Q: The target is a bacterial plasmid stabilization system protein.

Target sequence: MKIKILDEAEKDIAIGVYFYESQSEGLGKYFLDSIFSDIESLHIYAGVHIIISDYYRLLSKRFPFSIYYKIKNKIIYIYAVLDCRKKPSWIQERLFN

Starting minibinder: MTKIDRLIEKFADEIDELSPESQERFEEIAKHQFQLPPGVSDDDIPPVMLELYRPDIKHLVELLKKEQ

Folding the sequences together gives this model.
């Protein structure tokens, strides 16, 4: 199944990379590699995750982040990559479309 | 035993009710989704993540129950 990362999710990832790199040299790259590894696991595990607000939610293994995706026409669309520590209302606002 | 392993054990009776094939699939998926990476301390798991793991485990058990 093909994976497409939507523009808003790409922005989410970039913001996280910048944030973690500012915390410690190399941590941004580790975040990036970890999130992409989580996303790549969807080639095997797409569809097994809990559904939140009509999105599947995949929890990152190494970072306190959640990855929200949908499956449409045998394509996996990554809609958001959000910090789990953000308010639930902010997460819901990102997922309302 | 990790904090996540303790959460999974709370579902032991439900997991034991699954077919052997579904128990193997639970173990496979859970190892991928819930196993801590090398070098990550059990004490470093953010509390918000522990609260999210419980409904994820419950969902996985229910999903496999429906598929058998």
């Amino acid at each position: 199944m093909k994976i497409k990362i939507l523009d808003e999710a790409e922005k989410d990832i970039a913001i996280g990379v910048y944030f973690y790199e500012s915390q410690s040299e190399g941590l941004g790259k580790y975040f990036l590699d970890s999130i992409f590894s989580d996303i790549e696991s969807l080639h095997i595990y797409a569809g097994v995750h809990i559904i939140i607000s009509d999105y599947y939610r995949l929890l990152s293994k190494r970072f306190p982040f959640s990855i929200y995706y949908k499956i449409k026409n045998k394509i996996i669309y990554i809609y958001a990559v959000l910090d789990c520590r953000k308010k639930p209302s902010w997460i819901q606002e990102r997922l309302f479309n | 035993m990790t904090k996540i392993d303790r959460l999974i054990e709370k579902f032991a009776d439900e997991i034991d009710e699954l077919s052997p094939e579904s128990q193997e699939r639970f173990e496979e998926i859970a190892k991928h989704q819930f196993q801590l990476p090398p070098g990550v301390s059990d004490d470093d798991i953010p509390p918000v993540m522990l609260e999210l793991y419980r409904p994820d485990i419950k969902h996985l058990v229910e999903l496999l129950k429906k598929e058998q």

A: All structures and outcomes here are computed rather than measured, and may not reflect real binding.

Q: Will H59F let the binder engage the target more strongly?

A: No, far less strongly, by prediction. Binder H59, in helix 3, hydrogen-bonds to the backbone of target V48 and H49 and rests against H49 and I50. The variant has no reliable placement, perhaps because phenylalanine's ring cannot make those bonds.

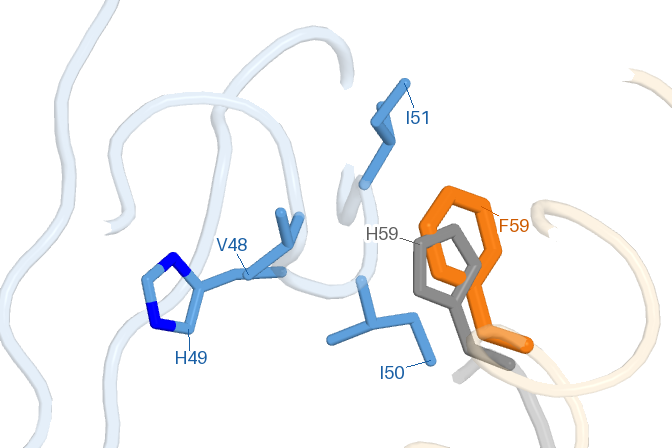
H59F near target V48, H49 and I50, with the old side chain gray, the new one orange and target residues blue. Only one of the repeated predictions is pictured each time, with dashes for its possible hydrogen bonds; the discussion ignores those that don't recur across predictions.

Q: Tighter or looser binding after V48D in the binder?

A: Much looser, as modelled. This helix 3 valine touches target C84, whereas aspartate finds no lasting partner. Binder M49 also loses target C84, and binder L52 stops leaning on target R57. A charge probably suits this nonpolar spot poorly.

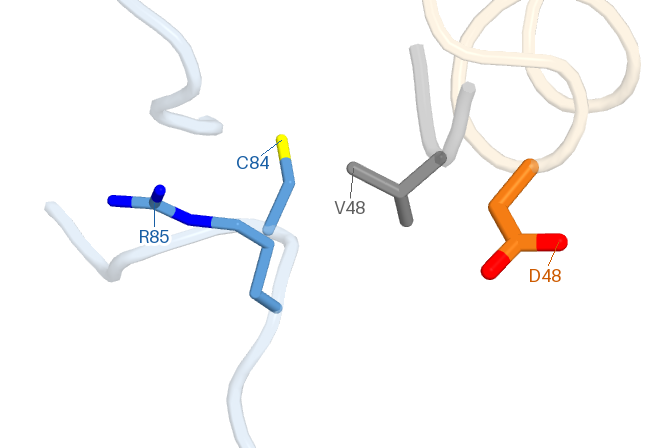
Binder V48D beside target C84 and R85.

Q: Is binding lower or higher after D56V?

A: Far lower, the prediction says. Binder D56, in helix 3, forms a salt bridge with target R57. Valine cannot pair with that positive charge, which may be why no dependable complex emerges.

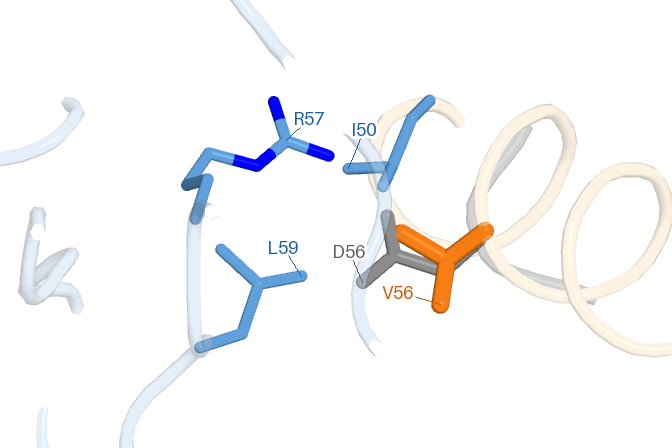
D56V laid onto the earlier pose, with target I50, R57 and L59.

Q: Would the L52Q variant be preferred over the incumbent, still the starting design?

A: No, the incumbent is expected to bind far better. Binder L52, in helix 3, lies against target R57, L59 and C84, with a backbone hydrogen bond to R57. Glutamine still touches R57 and L59 and hydrogen-bonds to R57, but loses C84. Its amide seems a poor substitute for a hydrophobic tip.

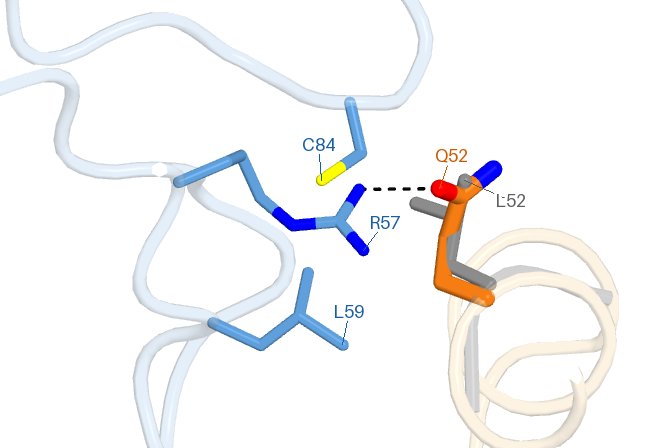
L52Q among target R57, L59 and C84.

Q: Will I29Y+M49F make the binder hold on more strongly?

A: No, the predicted hold is far weaker. In the incumbent, helix 2's I29 meets target Y45 and V48, while helix 3's M49 meets target P64 and C84. With both aromatic, the binder's position becomes uncertain. The rings may be too bulky, but either mutation could be responsible.

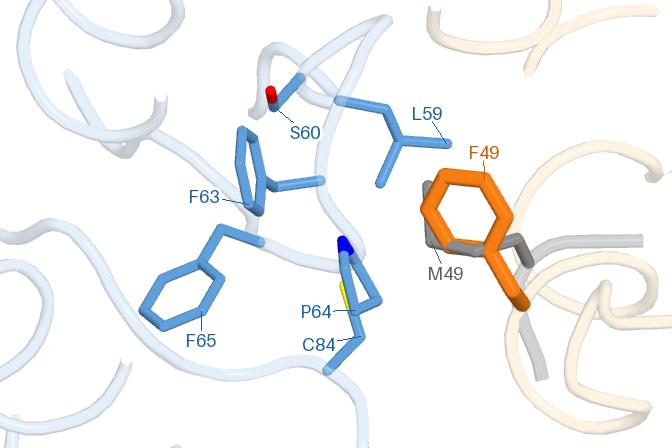
M49F with target F63, P64 and C84.

Q: Does V48I+L52V tighten or loosen binding?

A: It loosens predicted binding greatly. Binder V48 and L52 both touch target C84, and the variant finds no convincing docking arrangement. Both positions stay hydrophobic, so shape and reach probably matter too, though the two effects cannot be separated.

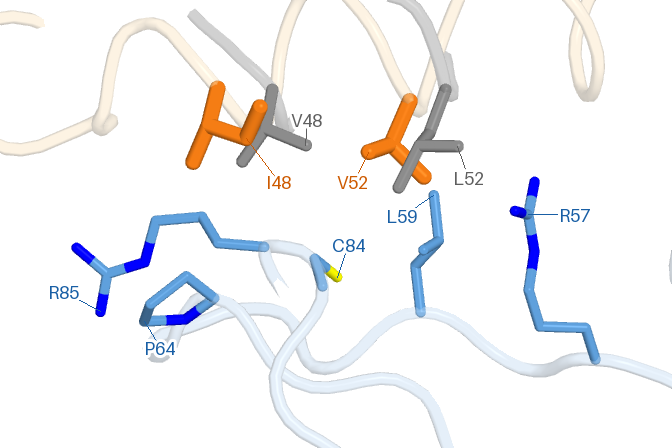
V48I+L52V near target R57, L59 and C84.

Q: Is affinity lower or higher with D16E+L52E?

A: Lower, as computed. Binder position 16, in helix 1, has no stable target contact with either side chain. Binder E52 touches target R57 and L59 and gains a salt bridge to R57, but gives up C84. That bridge may partly offset losing leucine, although the second mutation clouds the comparison.

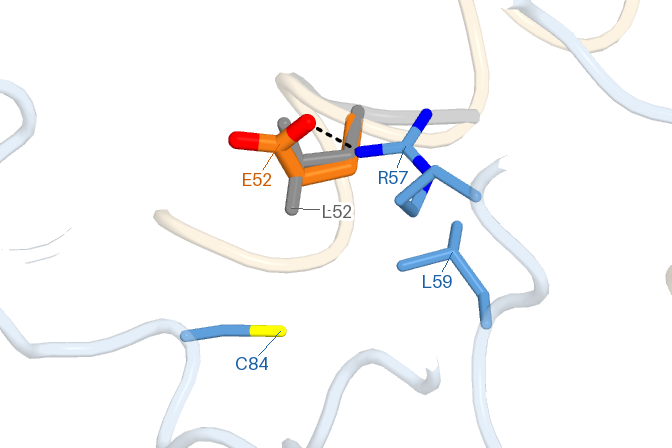
L52E beside target R57, L59 and C84.

Q: Would H32Y+Y53R be preferred over the incumbent?

A: Yes, it is predicted to bind better and becomes the incumbent. In helix 2, binder Y32 keeps histidine's contact with target Y45 and backbone hydrogen bond to K61, but drops the bond to S41. In helix 3, binder R53 still lies against target L59 and adds a hydrogen bond to its backbone. Meanwhile, binder M49 loses target C84, and binder H59 its bond to target V48. Arginine's long reach as a hydrogen-bond donor may help, but neither mutation can be credited alone.

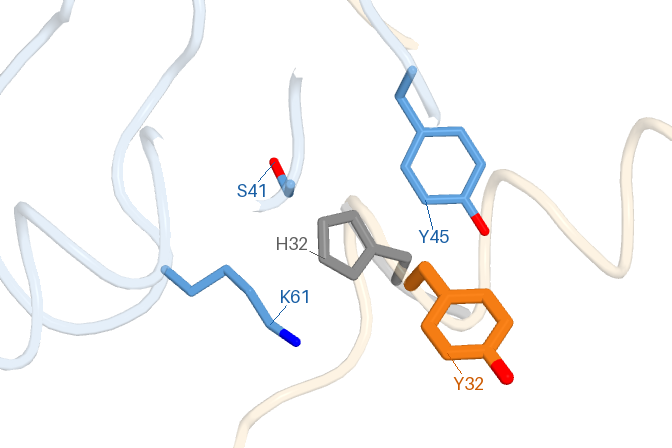
H32Y with target S41, Y45 and K61.

Q: Will adding G39D let the binder engage more strongly?

A: Yes, more strongly in the prediction, so it is carried forward. Binder G39, in a loop, has no consistent partner, while aspartate forms a salt bridge with target R62. Binder Q33 also gains a hydrogen bond to target S41. The charge pair plausibly anchors the loop.

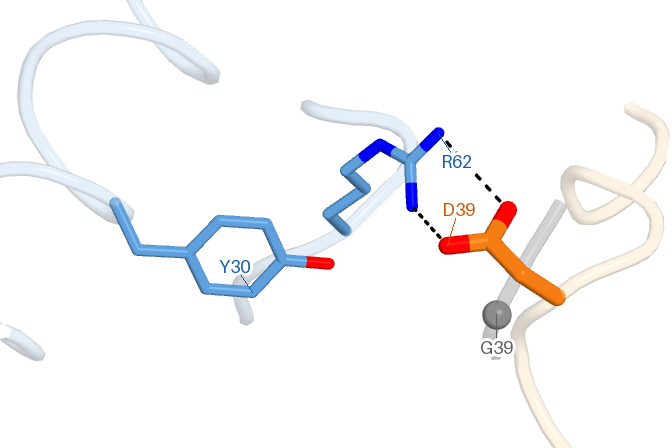
G39D near target Y30 and R62.

Q: Tighter or looser after Y32N?

A: Neither, really, as modelled, and the incumbent stays. The binder docks differently, however. Where its Y32 meets target Y45 and K61, N32 touches target F19 and Q23, hydrogen-bonds to Q23 and R85, and makes a backbone hydrogen bond to Y20. The tie therefore says little about asparagine at the original site.

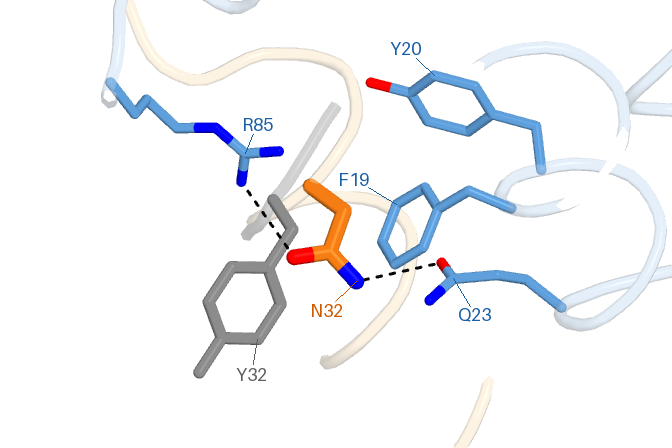
Y32N with the old binder laid onto the new pose, near target F19, Y20, Q23 and R85.

Q: Is binding lower or higher after M49I+R53L?

A: Predicted binding is much lower. The incumbent's M49 sits against target F63 and P64, and its R53 bonds to the backbone of target L59. The variant has no trustworthy pose. Branched isoleucine may fit worse than flexible methionine, and leucine's side chain cannot donate a hydrogen bond; either could matter.

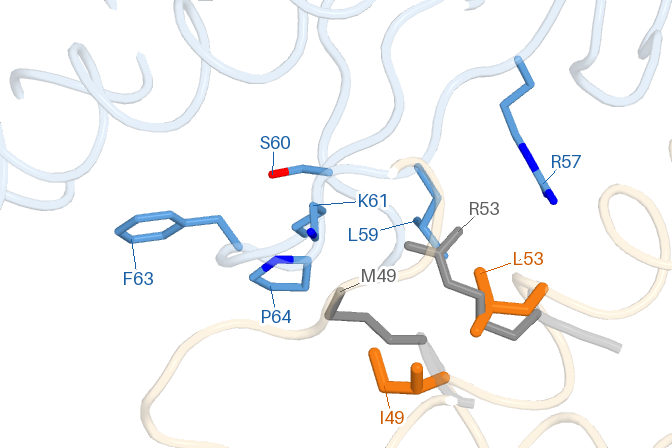
M49I+R53L laid onto the earlier pose, with target L59, F63 and P64.

Q: Would D16E alone be favored over the incumbent?

A: No, the incumbent is expected to bind better. Neither acid at this helix 1 position steadily contacts the target. Binder P55 loses its contact with target I50, but the contacts offer no clear explanation.

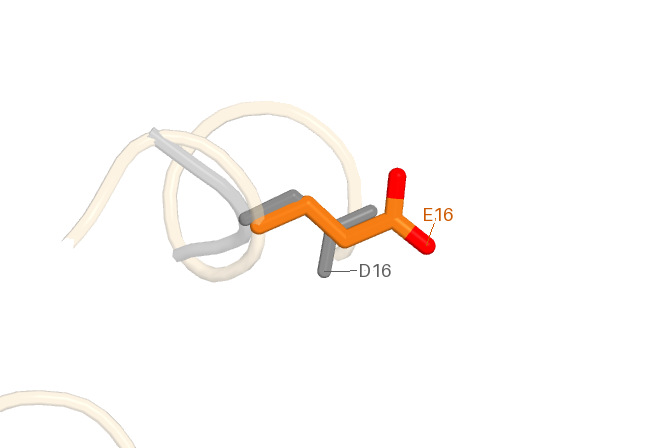
D16E, with no target residue close enough to draw.

Q: Will D39E strengthen engagement?

A: No, modelled engagement weakens. The binder's loop keeps its salt bridge to target R62, while binder P55 loses target I50. Since the charge is unchanged, glutamate's extra length may position the loop less well.

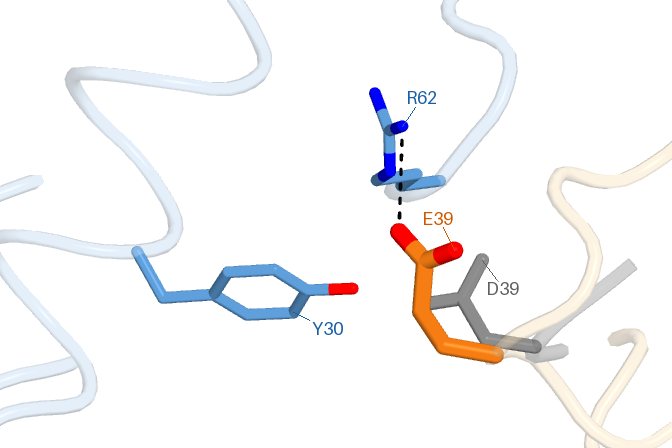
D39E beside target Y30 and R62.

Q: Tighter or looser with V40W?

A: Far looser, by prediction. Binder V40, in the loop, only grazes target R62. Tryptophan makes fuller contact there, but binder Q33 loses target S41 and Y45, and binder P37 loses target K61. The large ring probably displaces its neighbors.

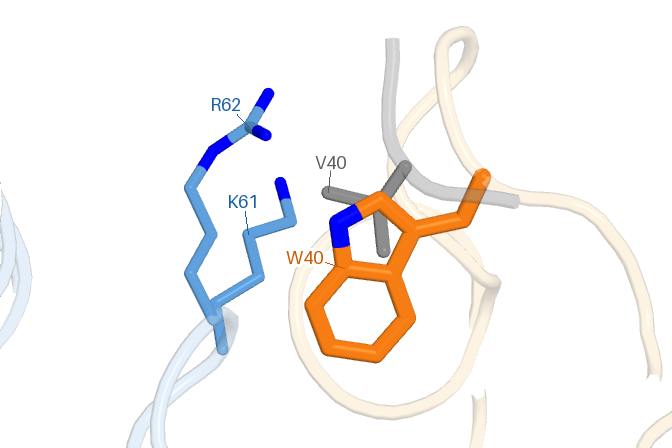
V40W near target K61 and R62.

Q: Does binding fall or rise after I29V+K31Q?

A: Neither; computed binding is essentially the same, so the incumbent remains. In helix 2, the binder's shorter V29 keeps target Y45 but loses target V48, and binder position 31 only brushes target K61 either way. The lost contact appears dispensable, at least in this pairing.

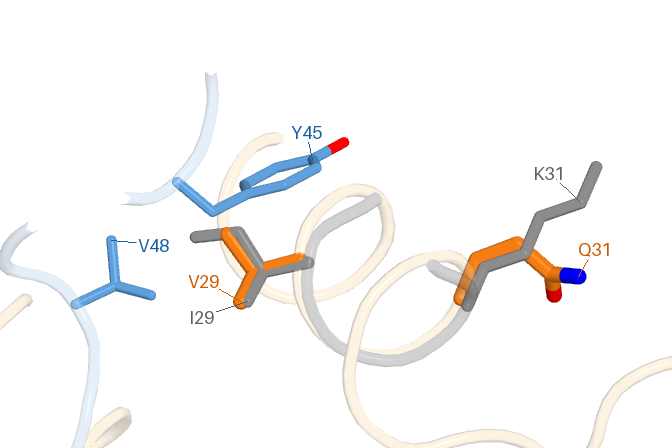
I29V+K31Q with target Y45 and V48.

Q: Would L52Q, made on the present incumbent, be preferred?

A: No, the incumbent's predicted binding is far better. This time binder Q52 retains target L59, C84 and the backbone bond to R57, but no longer nestles against R57. Glutamine sheds a different contact in each background, suggesting that leucine covers this patch more completely.

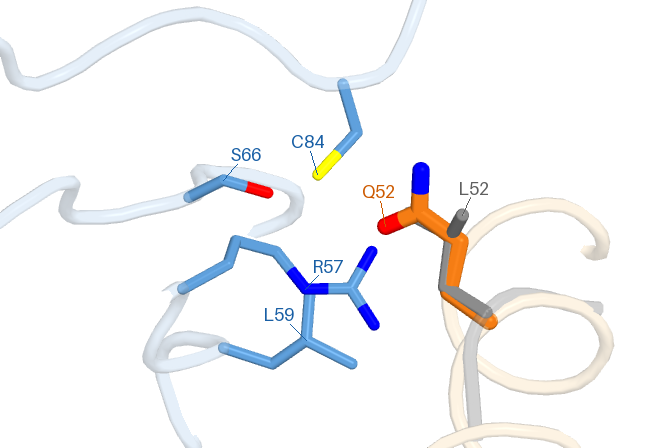
L52Q among target R57, L59, S66 and C84.

Q: Will V40E+L52H give a stronger grip?

A: No, a much weaker one is expected. Binder E40 forms a salt bridge with target R62 while binder D39 loses its own, and binder H52 keeps target L59 and C84 but loses R57. Binder K31, R53 and H59 gain hydrogen bonds involving backbone, yet I29 and P37 lose target V48 and K61, respectively. The acids may compete for one arginine, though replacing leucine could itself explain the drop.

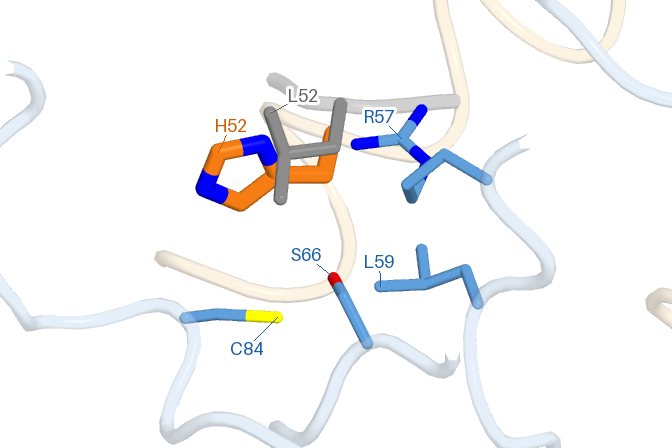
L52H with target R57, L59, S66 and C84.

Q: Tighter or looser after K31Y?

A: Tighter, as predicted, and the mutation is kept. Like lysine, this helix 2 tyrosine hardly reaches target K61. Elsewhere, binder E28 gains a hydrogen bond to target Y45 and binder V40 settles against target R62, while binder P55 loses target I50. The benefit may be indirect, as tyrosine's own contacts do not explain it.

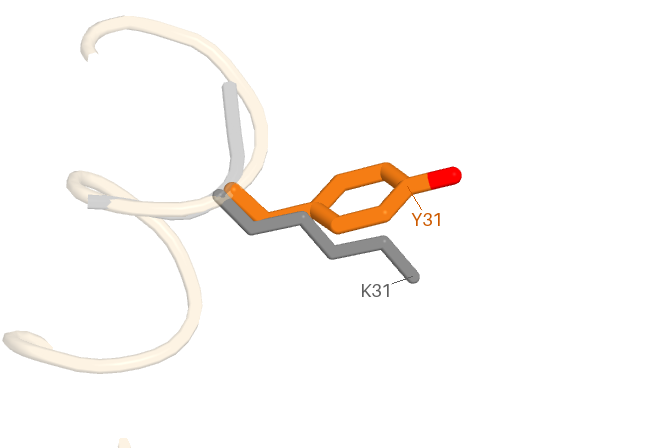
K31Y, with no target residue near enough to show.

Q: Which design is best overall?

A: The one carrying K31Y+H32Y+G39D+Y53R. It has a confidently modelled interface and is predicted to bind far better than the start.

Final sequence: MTKIDRLIEKFADEIDELSPESQERFEEIAYYQFQLPPDVSDDDIPPVMLELRRPDIKHLVELLKKEQ

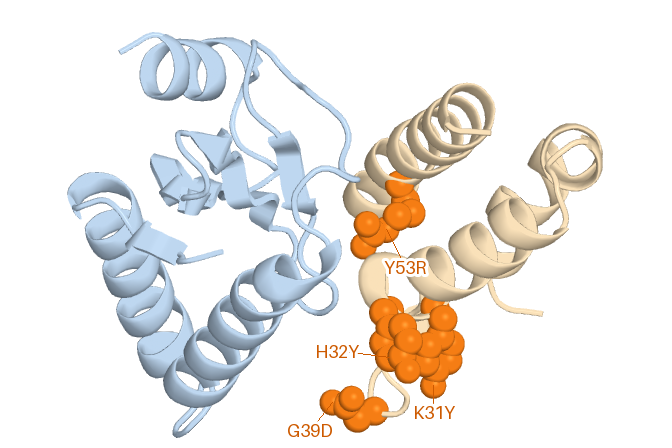
The final complex, with the target pale blue, the binder pale orange and the mutated side chains as orange spheres.

Q: What does this target want from a binder?

A: In binder helix 3, the predictions favor hydrophobic V48 against target C84 and L52 across target R57, L59 and C84. Beside these, they favor acidic D56 paired with target R57, and H59 hydrogen-bonding to the target's backbone. In the binder's loop, they prefer the short acid D39 facing target R62, with a compact V40 next door.

Binder M49 on target F63 and P64, R53 at target L59, and Y32 on target Y45 also belong to the favored interface, though their support comes from paired mutations. Binder Y31 seems to help indirectly.

The predictions argue against polar or charged replacements for binder L52, aspartate at 48, valine at 56, phenylalanine at 59, tryptophan at 40, and glutamate at 16 or 39.